The target was a GIY-YIG domain-containing protein from Alphaproteobacteria.

Target sequence: MKREDRKAAVAAYKKREIATGIYAVRCIPTGAVWVGQAPDLSTIQTRLWFTLRLGNNTHRSLQDAWLAHGAEAFTFEIVERLEEEDIEYVRERLLQDRLLHWVKKLQATRI

Starting binder sequence: HSMYMEALAEVYAAVMEEGLSEDEAEAVAEVIVRDYGKENGIDDEEELEELVEQVLSALEEQLQ

Predicted complex (target, then binder):
């Protein structure tokens, strides 16, 4: 039944496994790097590419580079997957610490 | 406006990653959009319903 399929899809979505971590986006021609954190690493590239393709990404430097060089100039990389952490405050603090580490290490723009 | 785009992007990504049918996508999209709306201070049910309708309409256009 249509109703049971909808209910099952919502339940599955809420129970999905989520890998949290830090990612990097590079513009190959310029060497520019952007680093961000994602609560769900499995969807972040699709979300970024979607907004960049539409011209609606909120990070102006990344959007400008995308418009100047085109989608084919960009790569996406997961640079760190964080271990599971049940306590939200601890997880958020760890994400922030790791984000700042990678921003420094890669001399990146934080997004 | 940026909340609208964030919700739309998350819904689009969920649909693409999970391979959801149209009905499944509507149900999951409603959950995602309502969560974004509440996180951004929208408590009015009519406003949430309008946001959901906007996102679902835009999603359908993107999946053509």
């Amino acid at each position: 039944m249509k109703r049971e399929d909808r209910k099952a899809a919502v339940a599955a979505y809420k129970k999905r496994e989520i890998a949290t971590g830090i990612y990097a986006v590079r513009c190959i021609p310029t060497g520019a790097v952007w680093v961000g954190q994602a609560p769900d690493l499995s969807t972040i590239q699709t979300r970024l590419w979607f907004t960049l393709r539409l011209g609606n990404n909120t990070h102006r430097s990344l959007q400008d580079a995308w418009l100047a060089h085109g989608a084919e100039a960009f790569t996406f990389e997961i640079v760190e997957r964080l271990e599971e952490e049940d306590i939200e405050y601890v997880r958020e603090r760890l994400l922030q610490d790791r984000l700042l580490h990678w921003v420094k290490k890669l001399q990146a723009t934080r997004i | 406006h940026s909340m609208y785009m964030e919700a739309l992007a998350e819904v689009y990504a969920a649909v693409m990653e999970e391979g959801l049918s149209e009905d499944e996508a509507e149900a999951v999209a409603e959950v995602i959009v309502r969560d974004y709306g509440k996180e951004n201070g929208i408590d009015d049910e009519e406003e949430l319903e309008e946001l959901v309708e906007q996102v679902l309409s835009a999603l359908e256009e993107q999946l053509q």

All structures and binding outcomes described here were computed by a predictive model, not measured.

## Candidate 1: A9G

The binder's A9, in helix 1, rested against the target's R47 and F50. With glycine there, the candidate was predicted to bind worse, and the starting sequence remained the working design. G9 hardly reached either residue. Losing the methyl group probably left a gap, and glycine also tends to loosen a helix.

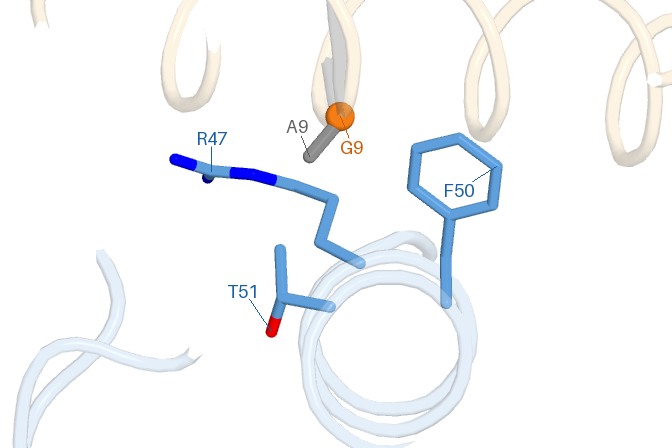
A9G beside target R47, F50 and T51, with the old side chain in gray, the new in orange and target residues in blue. The close-ups each come from a single predicted structure, whose polar contacts are dashed; the text goes by what most predictions agree on, which may be fewer bonds.

## Candidate 2: E17Q + A27E + V28I

E17, in binder helix 1, hydrogen-bonded to target T46. In helix 2, A27 touched target R6, and V28 lay against target A9 and Y13. The candidate ranked about the same and was not kept. Q17 preserved the hydrogen bond, touched target T43 and bonded to the backbone of S42. E27 added a salt bridge to R6, and I28 also reached target V10. These extra contacts brought no net gain.

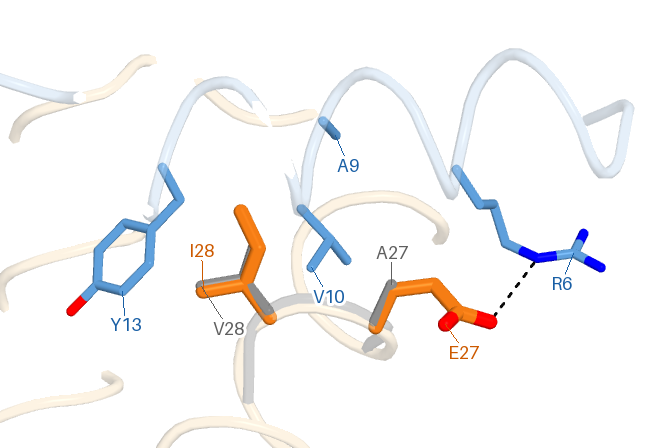
V28I and A27E with target R6, A9, V10 and Y13.

## Candidate 3: V28A

This substitution shortened the binder valine that met target A9 and Y13. It was predicted to be tolerated, and the working design stayed as it was. A28 touched only Y13, and neighboring binder residues lost contacts with target R6, A9 and V10. Meanwhile, binder E10 gained a salt bridge to target R47, which may have compensated.

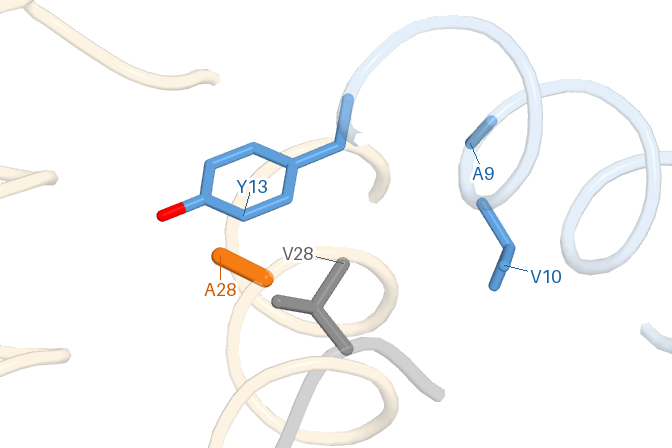
V28A with target A9, V10 and Y13.

## Candidate 4: E26Q

E26, in binder helix 2, formed a salt bridge with target R6. Removing its charge left predicted binding essentially unchanged, and the substitution was not adopted. Q26 had no lasting contact with the target, so the bridge seemed to contribute little, as is common for ion pairs exposed to water.

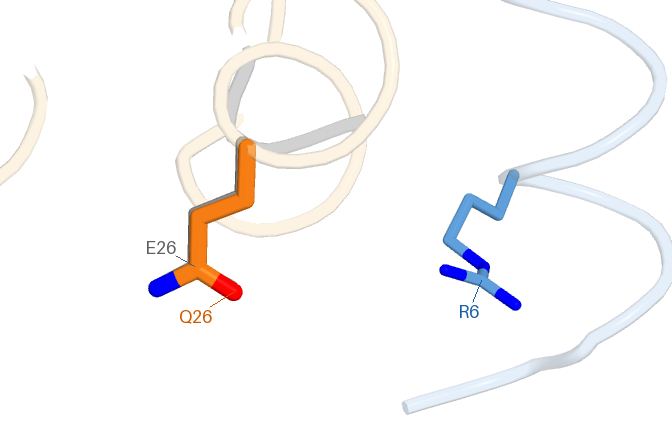
E26Q with target R6.

## Candidate 5: A27S

Serine added a hydroxyl to binder A27, which leaned on target R6. The candidate ranked level with the working design and did not replace it. S27 kept the same contact, suggesting room for a little polarity beside the arginine.

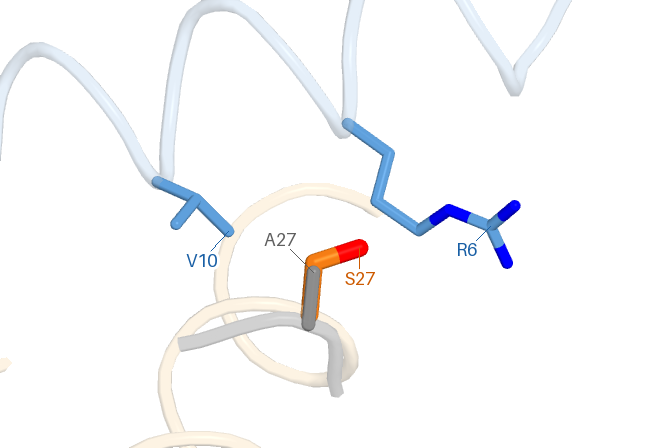
A27S with target R6 and V10.

## Candidate 6: V28E

Here an acid replaced binder V28, next to target A9 and Y13. Predicted binding was far weaker, and the candidate was dropped. The model could not place the binder reliably, so there were no new contacts to read. A carboxylate against this largely nonpolar patch would probably shed water without finding a good partner.

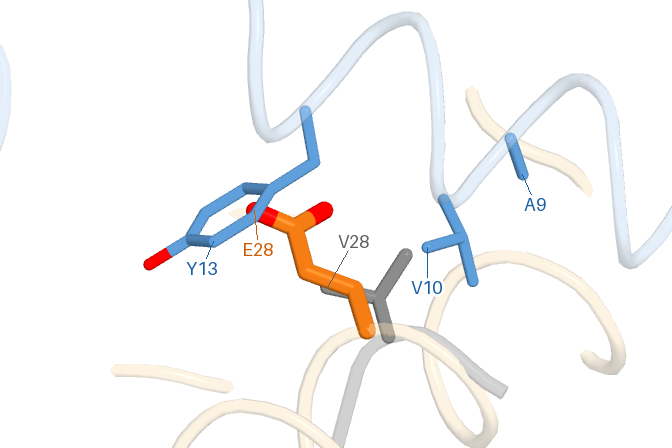
V28E, overlaid on the earlier design's pose, with target A9, V10 and Y13.

## Candidate 7: Y12K + E17Q + A27V

Y12, in binder helix 1, covered target T46 and F50, while E17 bonded to T46 and A27 touched target R6. The combination was predicted to be severely damaging and was discarded. Its position on the target was uncertain. E17Q had appeared in a tolerated candidate, so suspicion fell on the lost aromatic ring or on crowding by V27, though neither was tested alone.

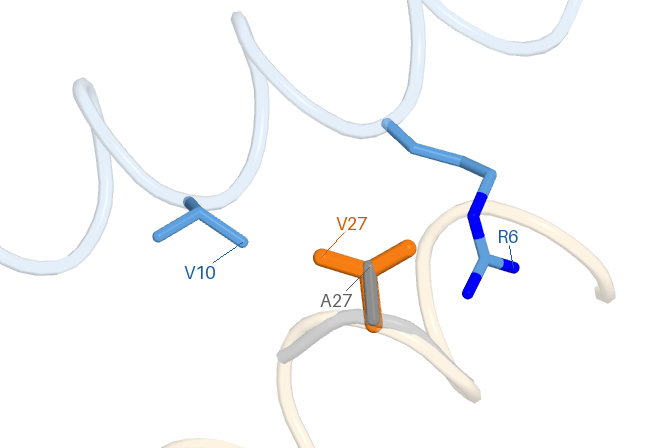
A27V, overlaid on the earlier design's pose, with target R6 and V10.

## Candidate 8: D23L + E24Y + V28L

All three sites lay in binder helix 2. D23 made a backbone hydrogen bond with target R6, E24 touched target A9, and V28 met A9 and Y13. This candidate ranked worse and was set aside. No dependable binding arrangement emerged. The added bulk may have kept the helix from seating, but no single substitution could be blamed.

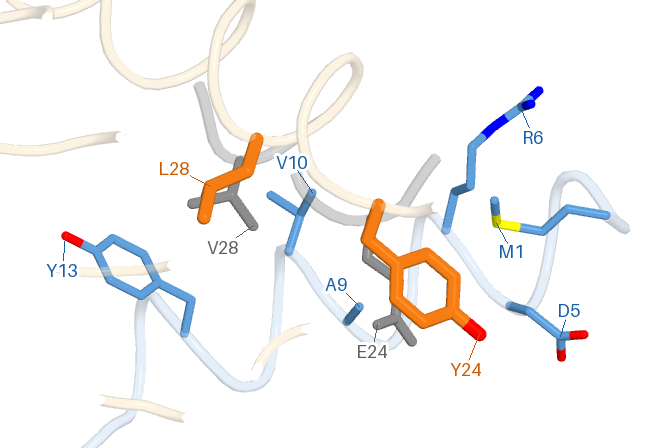
E24Y and V28L with target M1, D5, R6, A9, V10 and Y13.

## Candidate 9: H1Q + A9S + Q62E

H1, at the binder's N-terminus, had no steady partner. Binder A9 lay against target R47 and F50, and Q62, in helix 3, against F50 and L54. The candidate was predicted to bind better and became the working design. Q1 reached target T58, S9 kept the alanine's contacts while hydrogen-bonding to R47, and E62 stayed on F50 while forming a salt bridge with target R53. Polar partners for these arginines plausibly helped, although the credit could not be divided.

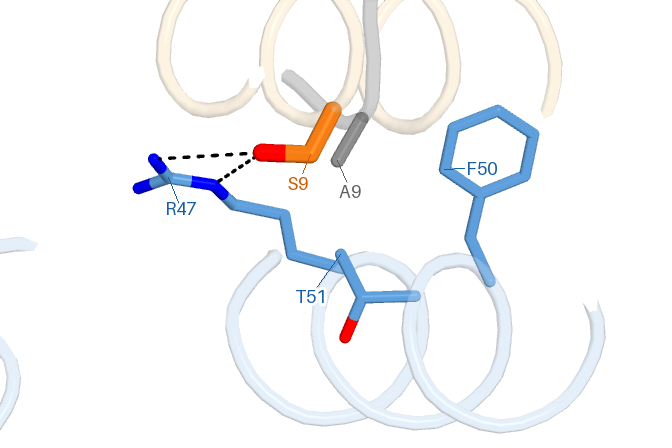
A9S with target R47, F50 and T51.

## Candidate 10: V28A

Binder V28, still against target A9 and Y13, was shortened in the new working design. This time predicted binding was weaker, and valine stayed. A28 again touched only Y13, and the hydrogen bonds from binder E10 to Y13 and from D23 to target R6 disappeared. The potentially compensating E10 salt bridge was not gained here, so the cost of lost packing may have depended on how the rest of the interface adjusted.

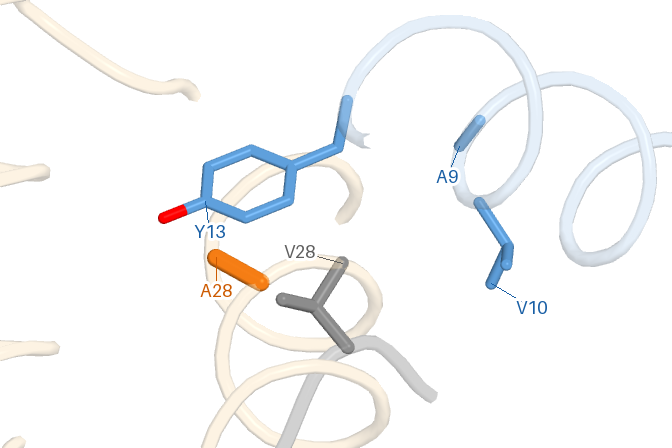
V28A with target A9, V10 and Y13.

## Candidate 11: V28E

Glutamate was also retried in place of binder V28, facing target A9 and Y13. It was predicted to destabilize the complex greatly and was not carried forward. Once more the binder had no reliable placement. The same result in both backgrounds suggested that this patch accommodated an acid poorly.

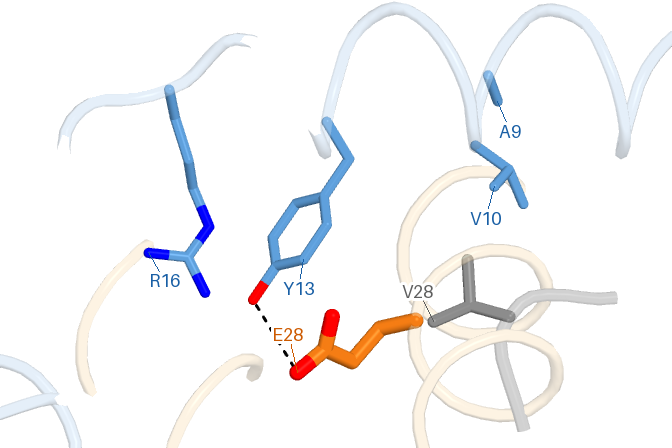
V28E with target A9, V10, Y13 and R16.

## Candidate 12: E17L

Leucine replaced binder E17, whose side chain hydrogen-bonded to target T46. Predicted binding was far stronger, and this became the working design. L17 gave up the hydrogen bond and settled against target T43. Threonine offers a methyl group as well as a hydroxyl, and covering that nonpolar surface was probably worth more than holding a charged group at the interface.

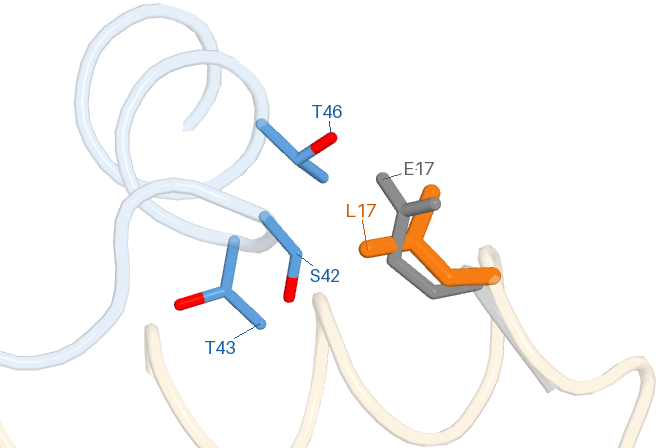
E17L with target S42, T43 and T46.

## Candidate 13: Q1L + I32K + E62D

Binder Q1 touched target T58, and I32, in helix 2, lay against target Y13. E62 met target F50 and L54 and paired with R53. The candidate ranked far worse and was abandoned. The model found no convincing way to seat it. Lysine may have put charge on the nonpolar surface around Y13, and the shorter aspartate may have missed R53, but the effects were not separated.

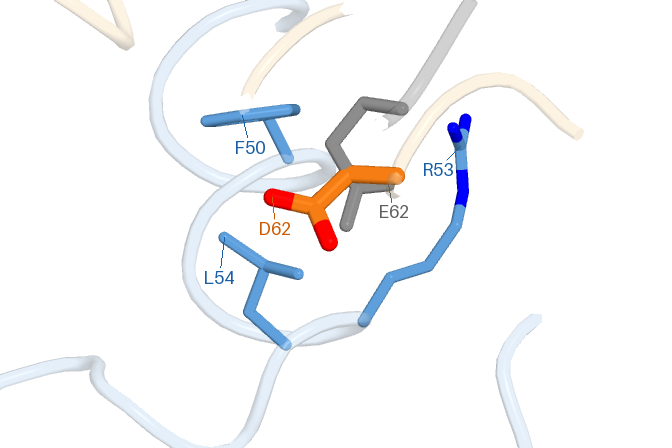
E62D with target F50, R53 and L54.

## Candidate 14: A14I

A14, in binder helix 1, made no consistent contact with the target. Isoleucine was predicted to be advantageous and joined the working design. I14 reached target Y13 and R16, and binder V31 now touched Y13 too. Fuller nonpolar packing around that ring apparently outweighed the contacts lost with target K2, R47 and L54.

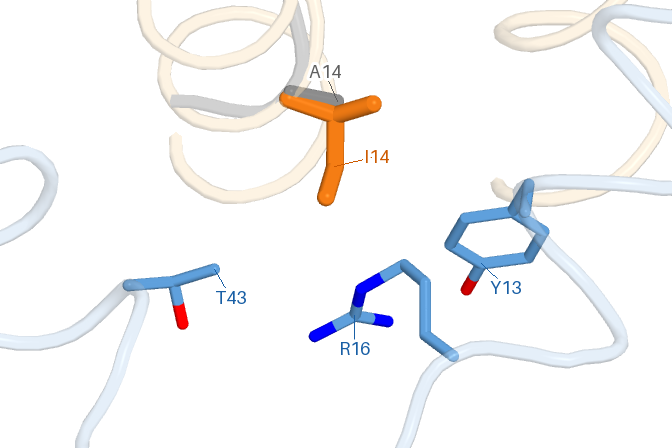
A14I with target Y13, R16 and T43.

## Candidate 15: L17Y

An aromatic ring replaced binder L17, which sat against target T43. The candidate was predicted to bind far worse, so leucine remained. Y17 lay against target S42 instead, while binder I14 picked up a contact with T43. The rigid ring was probably too large or the wrong shape for the space leucine had filled.

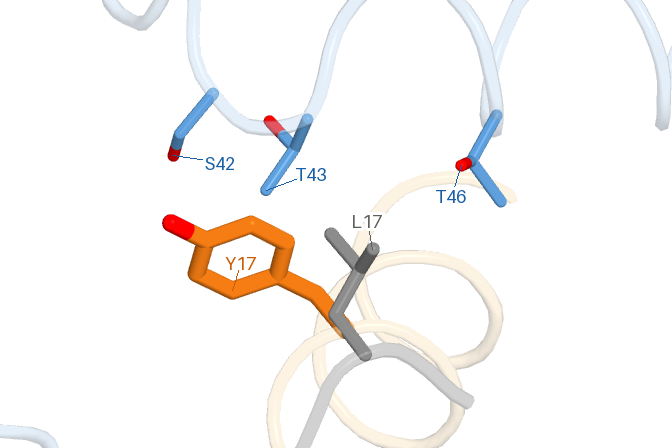
L17Y with target S42, T43 and T46.

## Candidate 16: A13I

Binder A13, in helix 1, nestled against target T43 and T46. Enlarging it to isoleucine was predicted to be highly damaging, and alanine was retained. The binder's placement became uncertain. Unlike its neighbor at position 14, this alanine already touched the target, so a branched side chain probably pushed the helices apart.

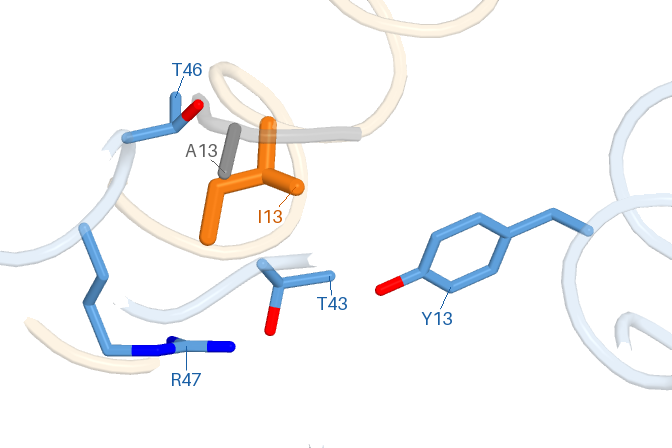
A13I with target Y13, T43, T46 and R47.

## Candidate 17: L17E

This substitution returned binder L17, against target T43, to the original glutamate. It ranked worse, and the working design kept leucine. E17 recovered its hydrogen bond to target T46 but lost the T43 contact, supporting the inference that well-fitted nonpolar packing mattered more here.

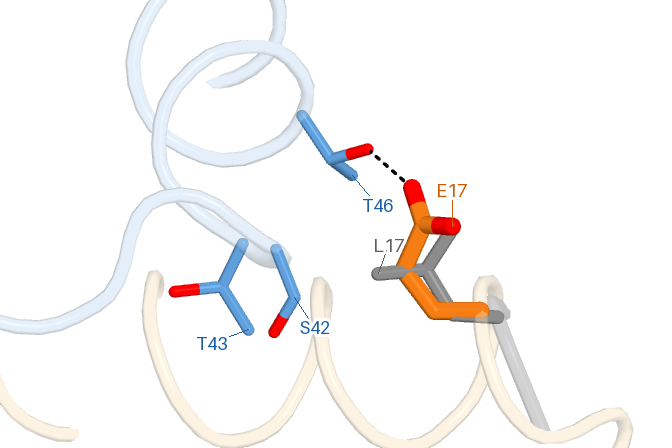
L17E with target S42, T43 and T46.

## Candidate 18: L8Y + S9G + E26A

In binder helix 1, L8 touched target F50, and S9 met F50 and hydrogen-bonded to R47. E26 paired with target R6. Together the substitutions were predicted to destabilize the complex sharply, and none was kept. Y8 still met F50, but G9 only grazed R47 and F50, and A26 lost hold of R6. Hydrogen bonds from binder E6, E10 and D23 were also lost, and E10 shifted toward target T43, R47 and the like-charged D40. Glycine was a plausible contributor, given the first candidate, but was not isolated here.

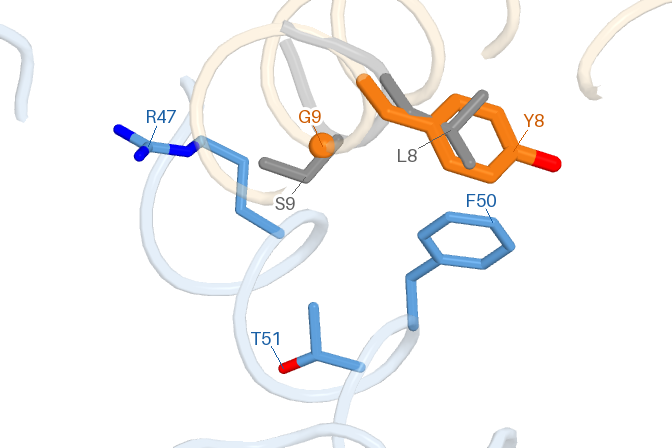
S9G and L8Y with target R47, F50 and T51.

## Candidate 19: D23E

Glutamate lengthened binder D23, which made a backbone hydrogen bond with target R6. Predicted binding held about steady, and the working design was unchanged. E23 kept that bond, added a salt bridge to R6 and touched target K2. As before, another ion pair with R6 brought no evident benefit.

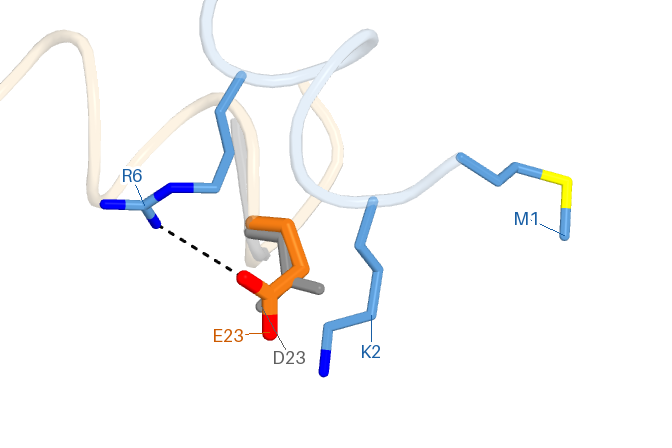
D23E with target M1, K2 and R6.

## The final design

The best design came from candidate 14 and carried H1Q + A9S + A14I + E17L + Q62E. It ranked far better than the start, and its interface was predicted with confidence.

Final binder sequence: QSMYMEALSEVYAIVMLEGLSEDEAEAVAEVIVRDYGKENGIDDEEELEELVEQVLSALEEELQ

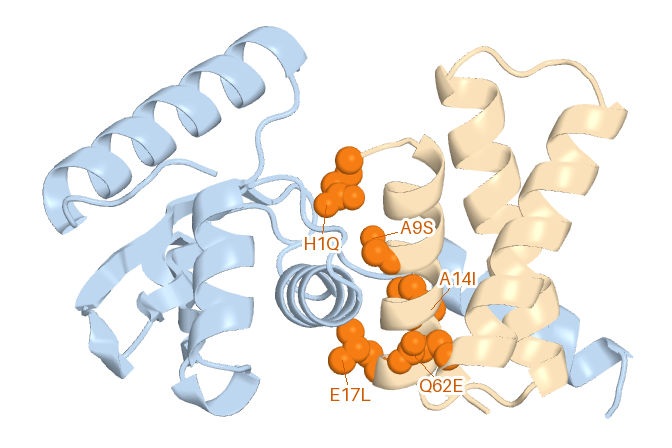
The whole final complex, with the target in pale blue, the binder in pale orange and side chains that differ from the start as orange spheres.

## What the target wants

The predictions favored nonpolar side chains sized to each site. Along binder helix 1, that meant leucine at 17 against target T43, isoleucine at 14 against target Y13 and R16, and a small alanine at 13 against target T43 and T46. In helix 2, binder V28, V31 and I32 covered the patch formed by target A9, V10 and Y13, with valine the safest choice at 28.

Binder L8, S9, Y12 and E62 surrounded target F50. Position 9 suited a small side chain, alanine or serine. The serine's hydrogen bond to target R47, the E62 salt bridge to target R53 and the Q1 contact with target T58 were favored as a group. Salt bridges to target R6 appeared optional.

The predictions argued against glycine at binder position 9, a bulky residue at 13, glutamate or tyrosine at 17, and an acid at 28. Lysine at 12 or 32 was suspect, but was seen only alongside other substitutions.